Side-chain swaps in a minibinder against a putative pre-16S rRNA nuclease

The target, a putative pre-16S rRNA nuclease from Chloroflexota (possibly one domain of it): MRELAIADTGRLLGVDYGDARIGLAISDPTGTIATPIEAIKAAGLADAENISKIATEIEARGIVVGLPLSLDGSQGLAARKVNAFCARLRKTTDLQVIAWDERMTTVAAHSLLRAAGKSPSKARGKERGKIDSASAAIILDSYMQSISNKH

The starting 90-residue minibinder: MTRAERRRLRRSRRRFRRRVEVILEGLAAGEISPEQAYMAIMIAFYRFGKDVYGNGLPFLPPLERPASEIGRYTVDELVAELDRRVERHQ

Co-folded model of the target and the binder:
């Protein structure tokens, strides 16, 4: 069986999967820069297909999904939901799907948006999705740095 | 500071420089928006703080220029700002 390393050239799609919204980020083709893109509303069973379509549209070579572990590394309900989503996504696309551990992403996402002058206070739809997409960008960045760090 | 710590700082600083170079090039080429460039630069600050100090949050205060003016920064100015944040953190 041949597995393609996700470190090959091409864009990556970053995903912060949630019950209400799905945060999204995209890399440049060299895998150096992660930037947020517009979040989408969660649609239950359709989520895997919707994400697969986006990955195809950007010609992604892989999909990185944040795995929300507890600070001690244990898996709770949120992590189990993400694992179930990843399983469905793997059935829907031929692209490699990586579940990637990144703690404290929400705090960093809020701080990042505040630094950009985009407070999510009293936010509706689009504004709330910006936190999720900032989280997706931090998740994707973490993965990209891990594969570029050669020992 | 130990020899190993100095190497980690230098390596992370070079990585930061390369990242902001690529970001500003993409902005100049019209491949990313000013808002995307600003976010990517702030993520580079965050990653540096996390890699070197285990905590990226002290490296997230806003830049002086707003996102609409992010293209006015040079790479050297952004590295100088990183150096100032390192000094404040220590």
């Amino acid at each position: 069986m041949r597995e393609l390393a996700i470190a090959d050239t091409g864009r990556l799609l970053g995903v912060d999967y949630g019950d209400a919204r799905i945060g999204l980020a995209i890399s440049d083709p060299t895998g150096t820069i992660a930037t947020p893109i517009e979040a989408i509303k969660a649609a239950g069973l359709a989520d895997a297909e919707n994400i697969s379509k986006i990955a195809t549209e950007i010609e992604a070579r892989g999909i990185v999904v944040g795995l929300p572990l507890s600070l001690d590394g244990s898996q709770g309900l949120a992590a189990r939901k993400v694992n179930a989503f990843c399983a469905r996504l793997r059935k829907t696309t031929d692209l490699q799907v990586i579940a990637w551990d990144e703690r404290m992403t929400t705090v960093a996402a809020h701080s990042l948006l505040r630094a950009a002058g985009k407070s999510p206070s009293k936010a509706r739809g689009k504004e709330r999705g910006k936190i999720d997409s900032a989280s997706a960008a931090i998740i994707l960045d973490s993965y990209m740095q891990s594969i570029s760090n050669k020992h | 500071m130990t020899r190993a710590e100095r190497r980690r700082l230098r390596r992370s600083r070079r990585r930061f420089r390369r990242r902001v170079e690529v970001i500003l090039e993409g902005l100049a080429a019209g491949e990313i928006s000013p808002e995307q460039a600003y976010m990517a630069i702030m993520i580079a600050f965050y990653r540096f703080g996390k890699d070197v100090y285990g905590n990226g949050l002290p490296f997230l205060p806003p830049l002086e220029r707003p996102a609409s003016e992010i293209g006015r920064y040079t790479v050297d100015e952004l590295v100088a700002e990183l150096d100032r944040r390192v000094e404040r953190h220590q």

The site combines a largely nonpolar surface, including target Ile33, Pro36, Leu112 and Ala115, with a polar patch around Asp141 and Gln145. The binder meets it with two helices and a loop. Every structure, gain, loss and neutral effect described here is a computational estimate, not a measurement. Each candidate is built on the best design so far, called the baseline.

The first candidate is K50R, in the binder's second helix, where Lys50 forms a salt bridge with target Glu102. Against the baseline, the swap lowers predicted affinity. Arg50 finds no lasting partner. The charge is unchanged, so lysine's reach or shape probably suits this bridge better.

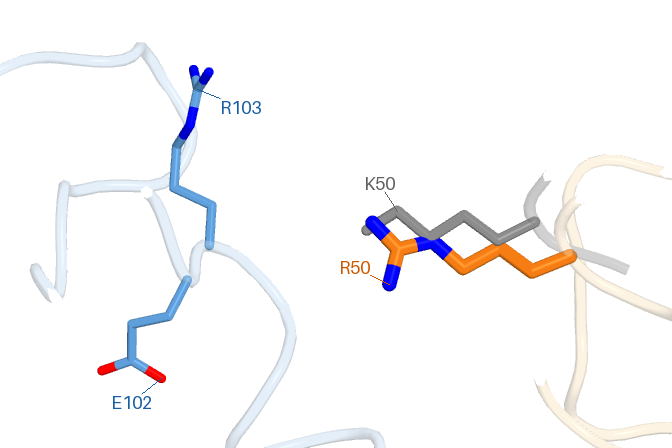
K50R beside target Glu102 and Arg103, with the old side chain gray, the new one orange and target residues blue. Here and below, any dashes link polar atoms that lie close in one sampled model; only those that persist from model to model count as bonds in the text.

Next come M39D and P62E. Met39, in the second helix, lies against target Pro36, Leu112 and Leu113, while Pro62, in the loop, touches target Ala115. Predicted binding deteriorates sharply. No reliable bound arrangement emerges. Burying a carboxylate among nonpolar residues is a plausible cause, though either swap could be responsible.

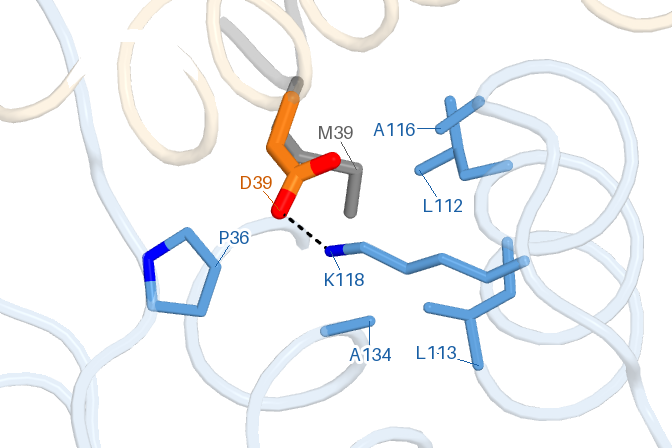
M39D among target Pro36, Leu112 and Leu113.

R47M is paired with L60R. Arg47, in the second helix, forms a salt bridge with target Asp141 and touches Ser142 and Gln145; the loop's Leu60 rests on target Ser111 and Leu112. Engagement with the target likely fades steeply. The binder cannot be placed with confidence, perhaps because of the lost bridge, the new charge beside Leu112, or both.

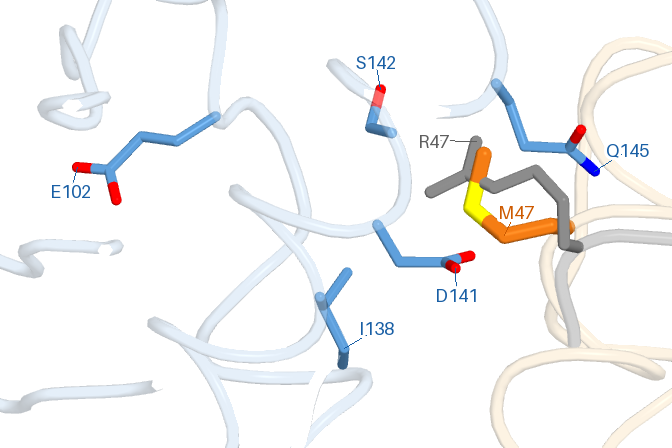
R47M near target Asp141, Ser142 and Gln145.

M39F and K50N together replace the methionine on the target's nonpolar surface and the lysine paired with target Glu102. They lower predicted affinity. Phe39 keeps target Pro36 and Leu112 and trades Leu113 for Ala134, while Asn50 holds no stable contact. As with K50R, the missing bridge could explain the loss, leaving phenylalanine's own effect unknown.

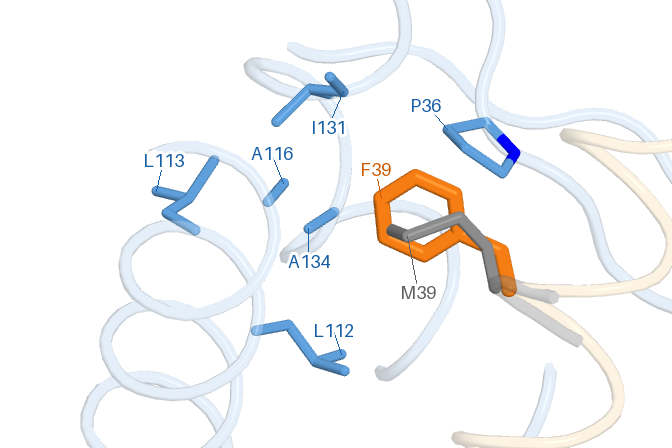
M39F among target Pro36, Leu112, Leu113 and Ala134.

A40V changes a second-helix alanine that only grazes target Ile33, Ala34 and Thr35. Predicted binding improves. Val40 settles against Ile33 and Thr35, suggesting that its extra methyl groups fill spare room. Binder Gln36 also gains a hydrogen bond to the backbone of target Pro36, while binder Leu57 leaves target Ala108. A40V joins the baseline.

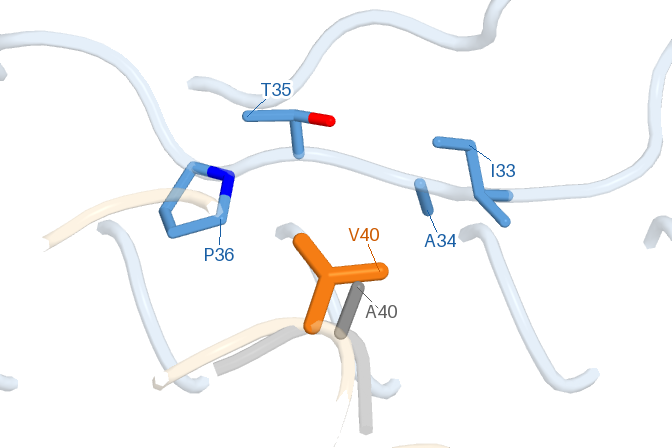
A40V beside target Ile33, Ala34, Thr35 and Pro36.

R47E reverses the charge of the arginine paired with target Asp141. The variant's engagement likely falls a long way. Modelling yields no convincing complex, plausibly because Glu47 and Asp141 repel each other.

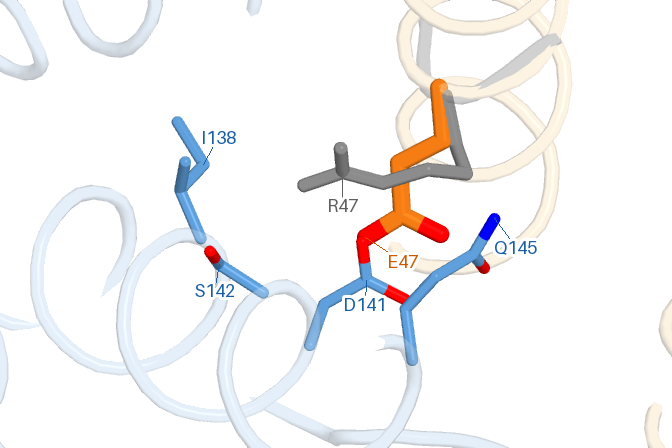
R47E, laid onto the earlier design's pose, near target Asp141, Ser142 and Gln145.

R47D puts a shorter acid in place of the same bridging arginine. It greatly lowers predicted affinity. Again no dependable complex forms, which points to the negative charge more than to side-chain length.

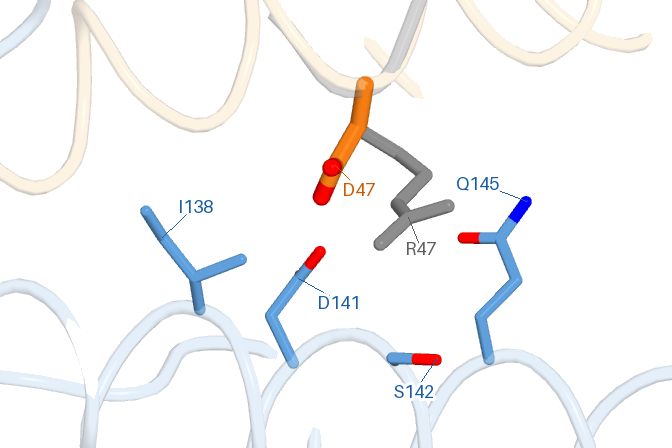
R47D, laid onto the earlier design's pose, near target Ile138, Asp141 and Gln145.

Q36I and Y38F both lie in the second helix. Gln36 touches target Thr35 and hydrogen-bonds to the Pro36 backbone; Tyr38 touches target Ala115 and Ala116 and hydrogen-bonds to the Ala115 backbone. Computed binding deteriorates markedly. Ile36 meets target Pro36 and Lys130, and Phe38 stays on the alanines, but neither side chain can hydrogen-bond. Nearby packing shifts, with some gains, though binder Val40 loses target Thr35. The new nonpolar contacts apparently cannot make up for the lost bonds, but neither swap can be blamed alone.

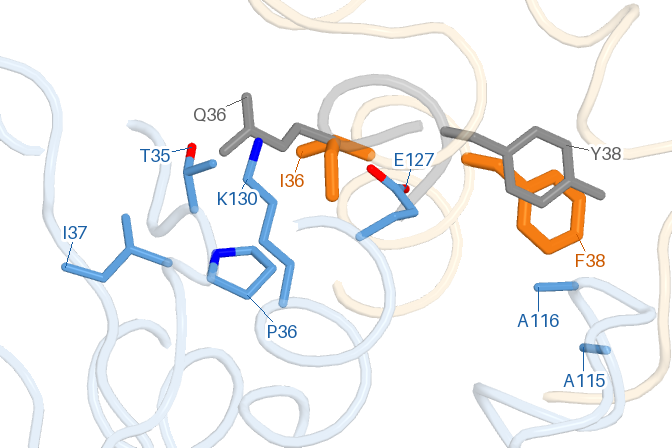
Q36I and Y38F with target Thr35, Pro36, Ala115, Ala116 and Lys130.

M39I replaces a methionine that, in this baseline, touches target Leu112 and Leu113. Engagement likely intensifies. Ile39 sits against target Pro36 and Leu112, and binder Ile43 gains target Ile138. Binder Arg19 loses a hydrogen bond to target Gln145, and binder Tyr38 its packing against target Ala115. A compact, less flexible hydrophobic side chain may seat the helix better. M39I is carried forward.

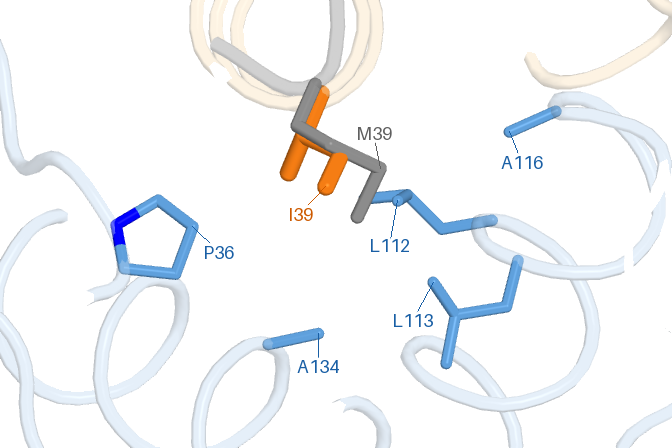
M39I among target Pro36, Leu112 and Leu113.

R19F moves to the first helix, where Arg19 forms a salt bridge with target Asp141. The swap lowers predicted affinity far below baseline. The binder's placement becomes uncertain, probably because an aromatic ring offers the aspartate no countercharge.

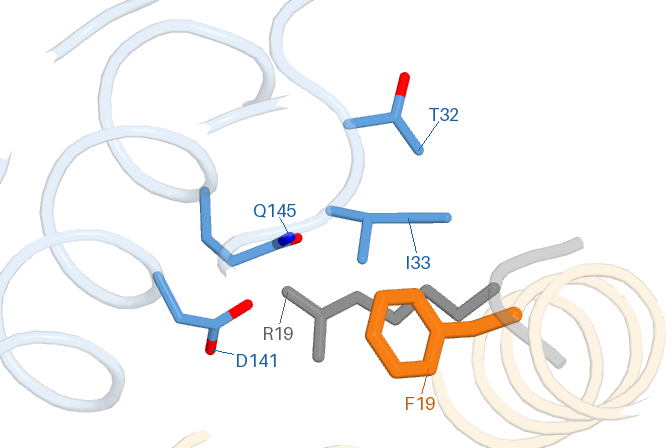
R19F near target Ile33, Asp141 and Gln145.

R19K and P62F change that same arginine and the loop proline that started out against target Ala115. Predicted binding improves. Lys19 keeps the Asp141 bridge, hydrogen-bonds to target Gln145 and leans on target Ile33, whereas Phe62 makes no persistent contact. Binder Arg47 gains packing against Asp141, and binder Leu57 loses target Val107. The contacts suggest that lysine fits well, but neither swap is tested alone. Both enter the baseline.

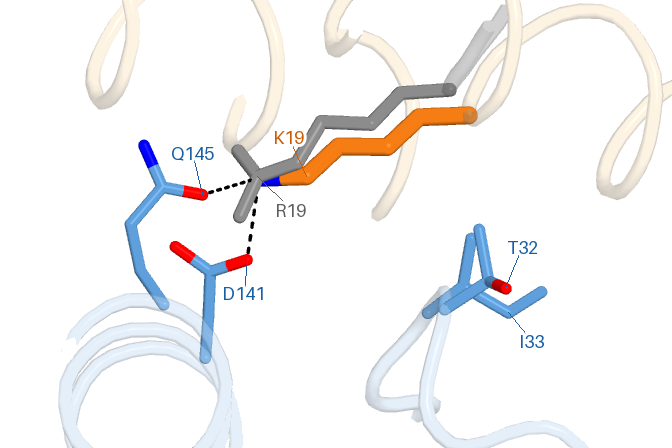
R19K near target Thr32, Ile33, Asp141 and Gln145.

K19Q substitutes a neutral amide for the lysine touching target Ile33, Asp141 and Gln145. Engagement likely fades dramatically. No trustworthy complex emerges. Glutamine can hydrogen-bond but cannot form a salt bridge, so this result, together with R19F, suggests that position 19 needs a positive charge.

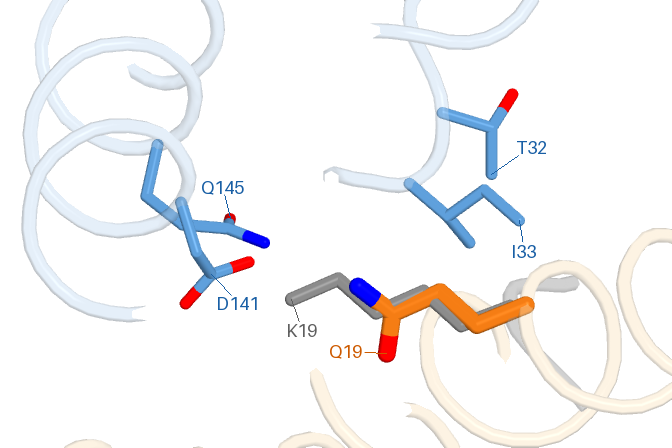
K19Q near target Ile33, Asp141 and Gln145.

R47A comes with L57H. Arg47 now bridges to target Asp141, touches Ser142 and Gln145, and hydrogen-bonds to the Ile138 backbone; the loop's Leu57 only brushes target Ala108 and Ser111. The pair keeps predicted affinity near baseline and is not adopted. Ala47 and His57 both just skim the target, so the contacts do not explain why losing arginine costs so little. Perhaps binder Lys19 is partner enough for Asp141, and the acids at position 47 suffer mainly from repulsion.

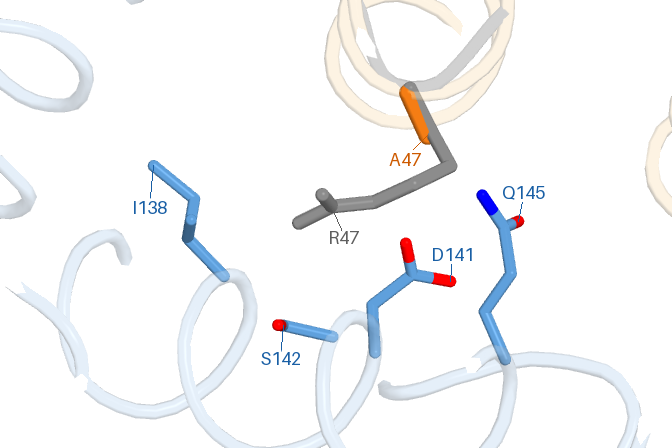
R47A near target Ile138, Asp141, Ser142 and Gln145.

V22Q and M42Y alter both helices. Val22, in the first, rests on target Thr32 and Ile33, and Met42, in the second, on target Leu112. Modelled binding deteriorates severely. Gln22 keeps Ile33 and hydrogen-bonds to target Asp28, Tyr42 touches target Leu112 and Ala115, and binder Lys19 loses Ile33. These contacts do not readily explain so large a drop; crowding or the burial of polar groups may contribute.

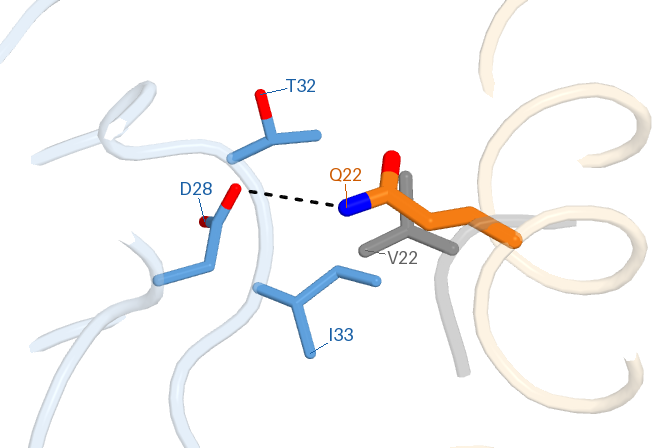
V22Q beside target Asp28, Thr32 and Ile33.

L60F enlarges the loop leucine lying across target Ser111, Leu112 and Ala115. Engagement likely remains steady. Phe60 keeps Ser111 and Leu112 but not Ala115, so the ring seems tolerated without adding anything. The baseline retains leucine.

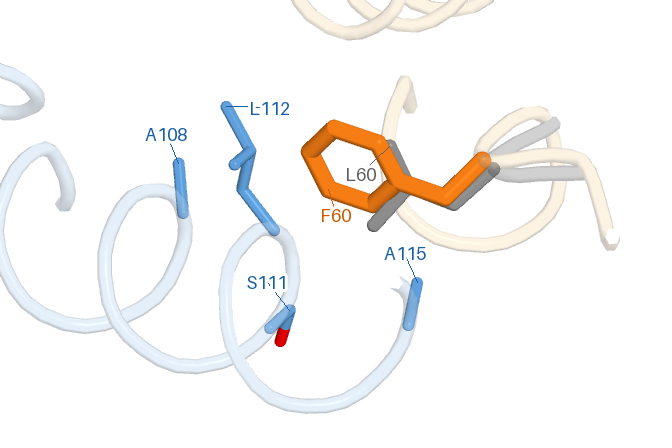
L60F beside target Ser111, Leu112 and Ala115.

The best design carries R19K, M39I, A40V and P62F, and is predicted to bind far better than the start, with a confidently modelled interface: MTRAERRRLRRSRRRFRRKVEVILEGLAAGEISPEQAYIVIMIAFYRFGKDVYGNGLPFLPFLERPASEIGRYTVDELVAELDRRVERHQ

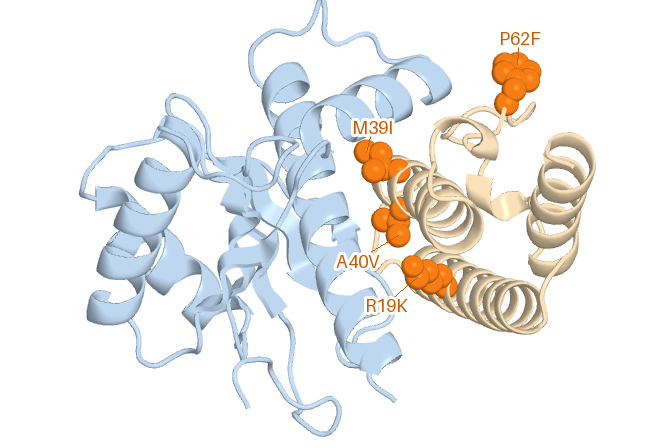
The whole final complex, with the target pale blue, the binder pale orange and side chains that differ from the start as orange spheres.

For this target, the predictions favor a positive side chain at binder position 19 facing target Asp141, and compact, branched hydrophobic residues at 39 and 40 against target Pro36, Ile33 and Thr35. Binder Val22, Ile23, Met42, Ile43, Tyr46 and Leu60 extend the packing, and position 60 also accepts phenylalanine. The predictions also favor keeping binder Gln36 and Tyr38, tested only as a pair, and Lys50, although its salt bridge is absent from the final model.

Binder Arg47 lies closely against the polar patch, yet alanine is tolerated there in the one combination tried. The predictions disfavor an acid at 47, an uncharged residue at 19 and, on the evidence of paired swaps, charged or more polar side chains at the nonpolar contacts.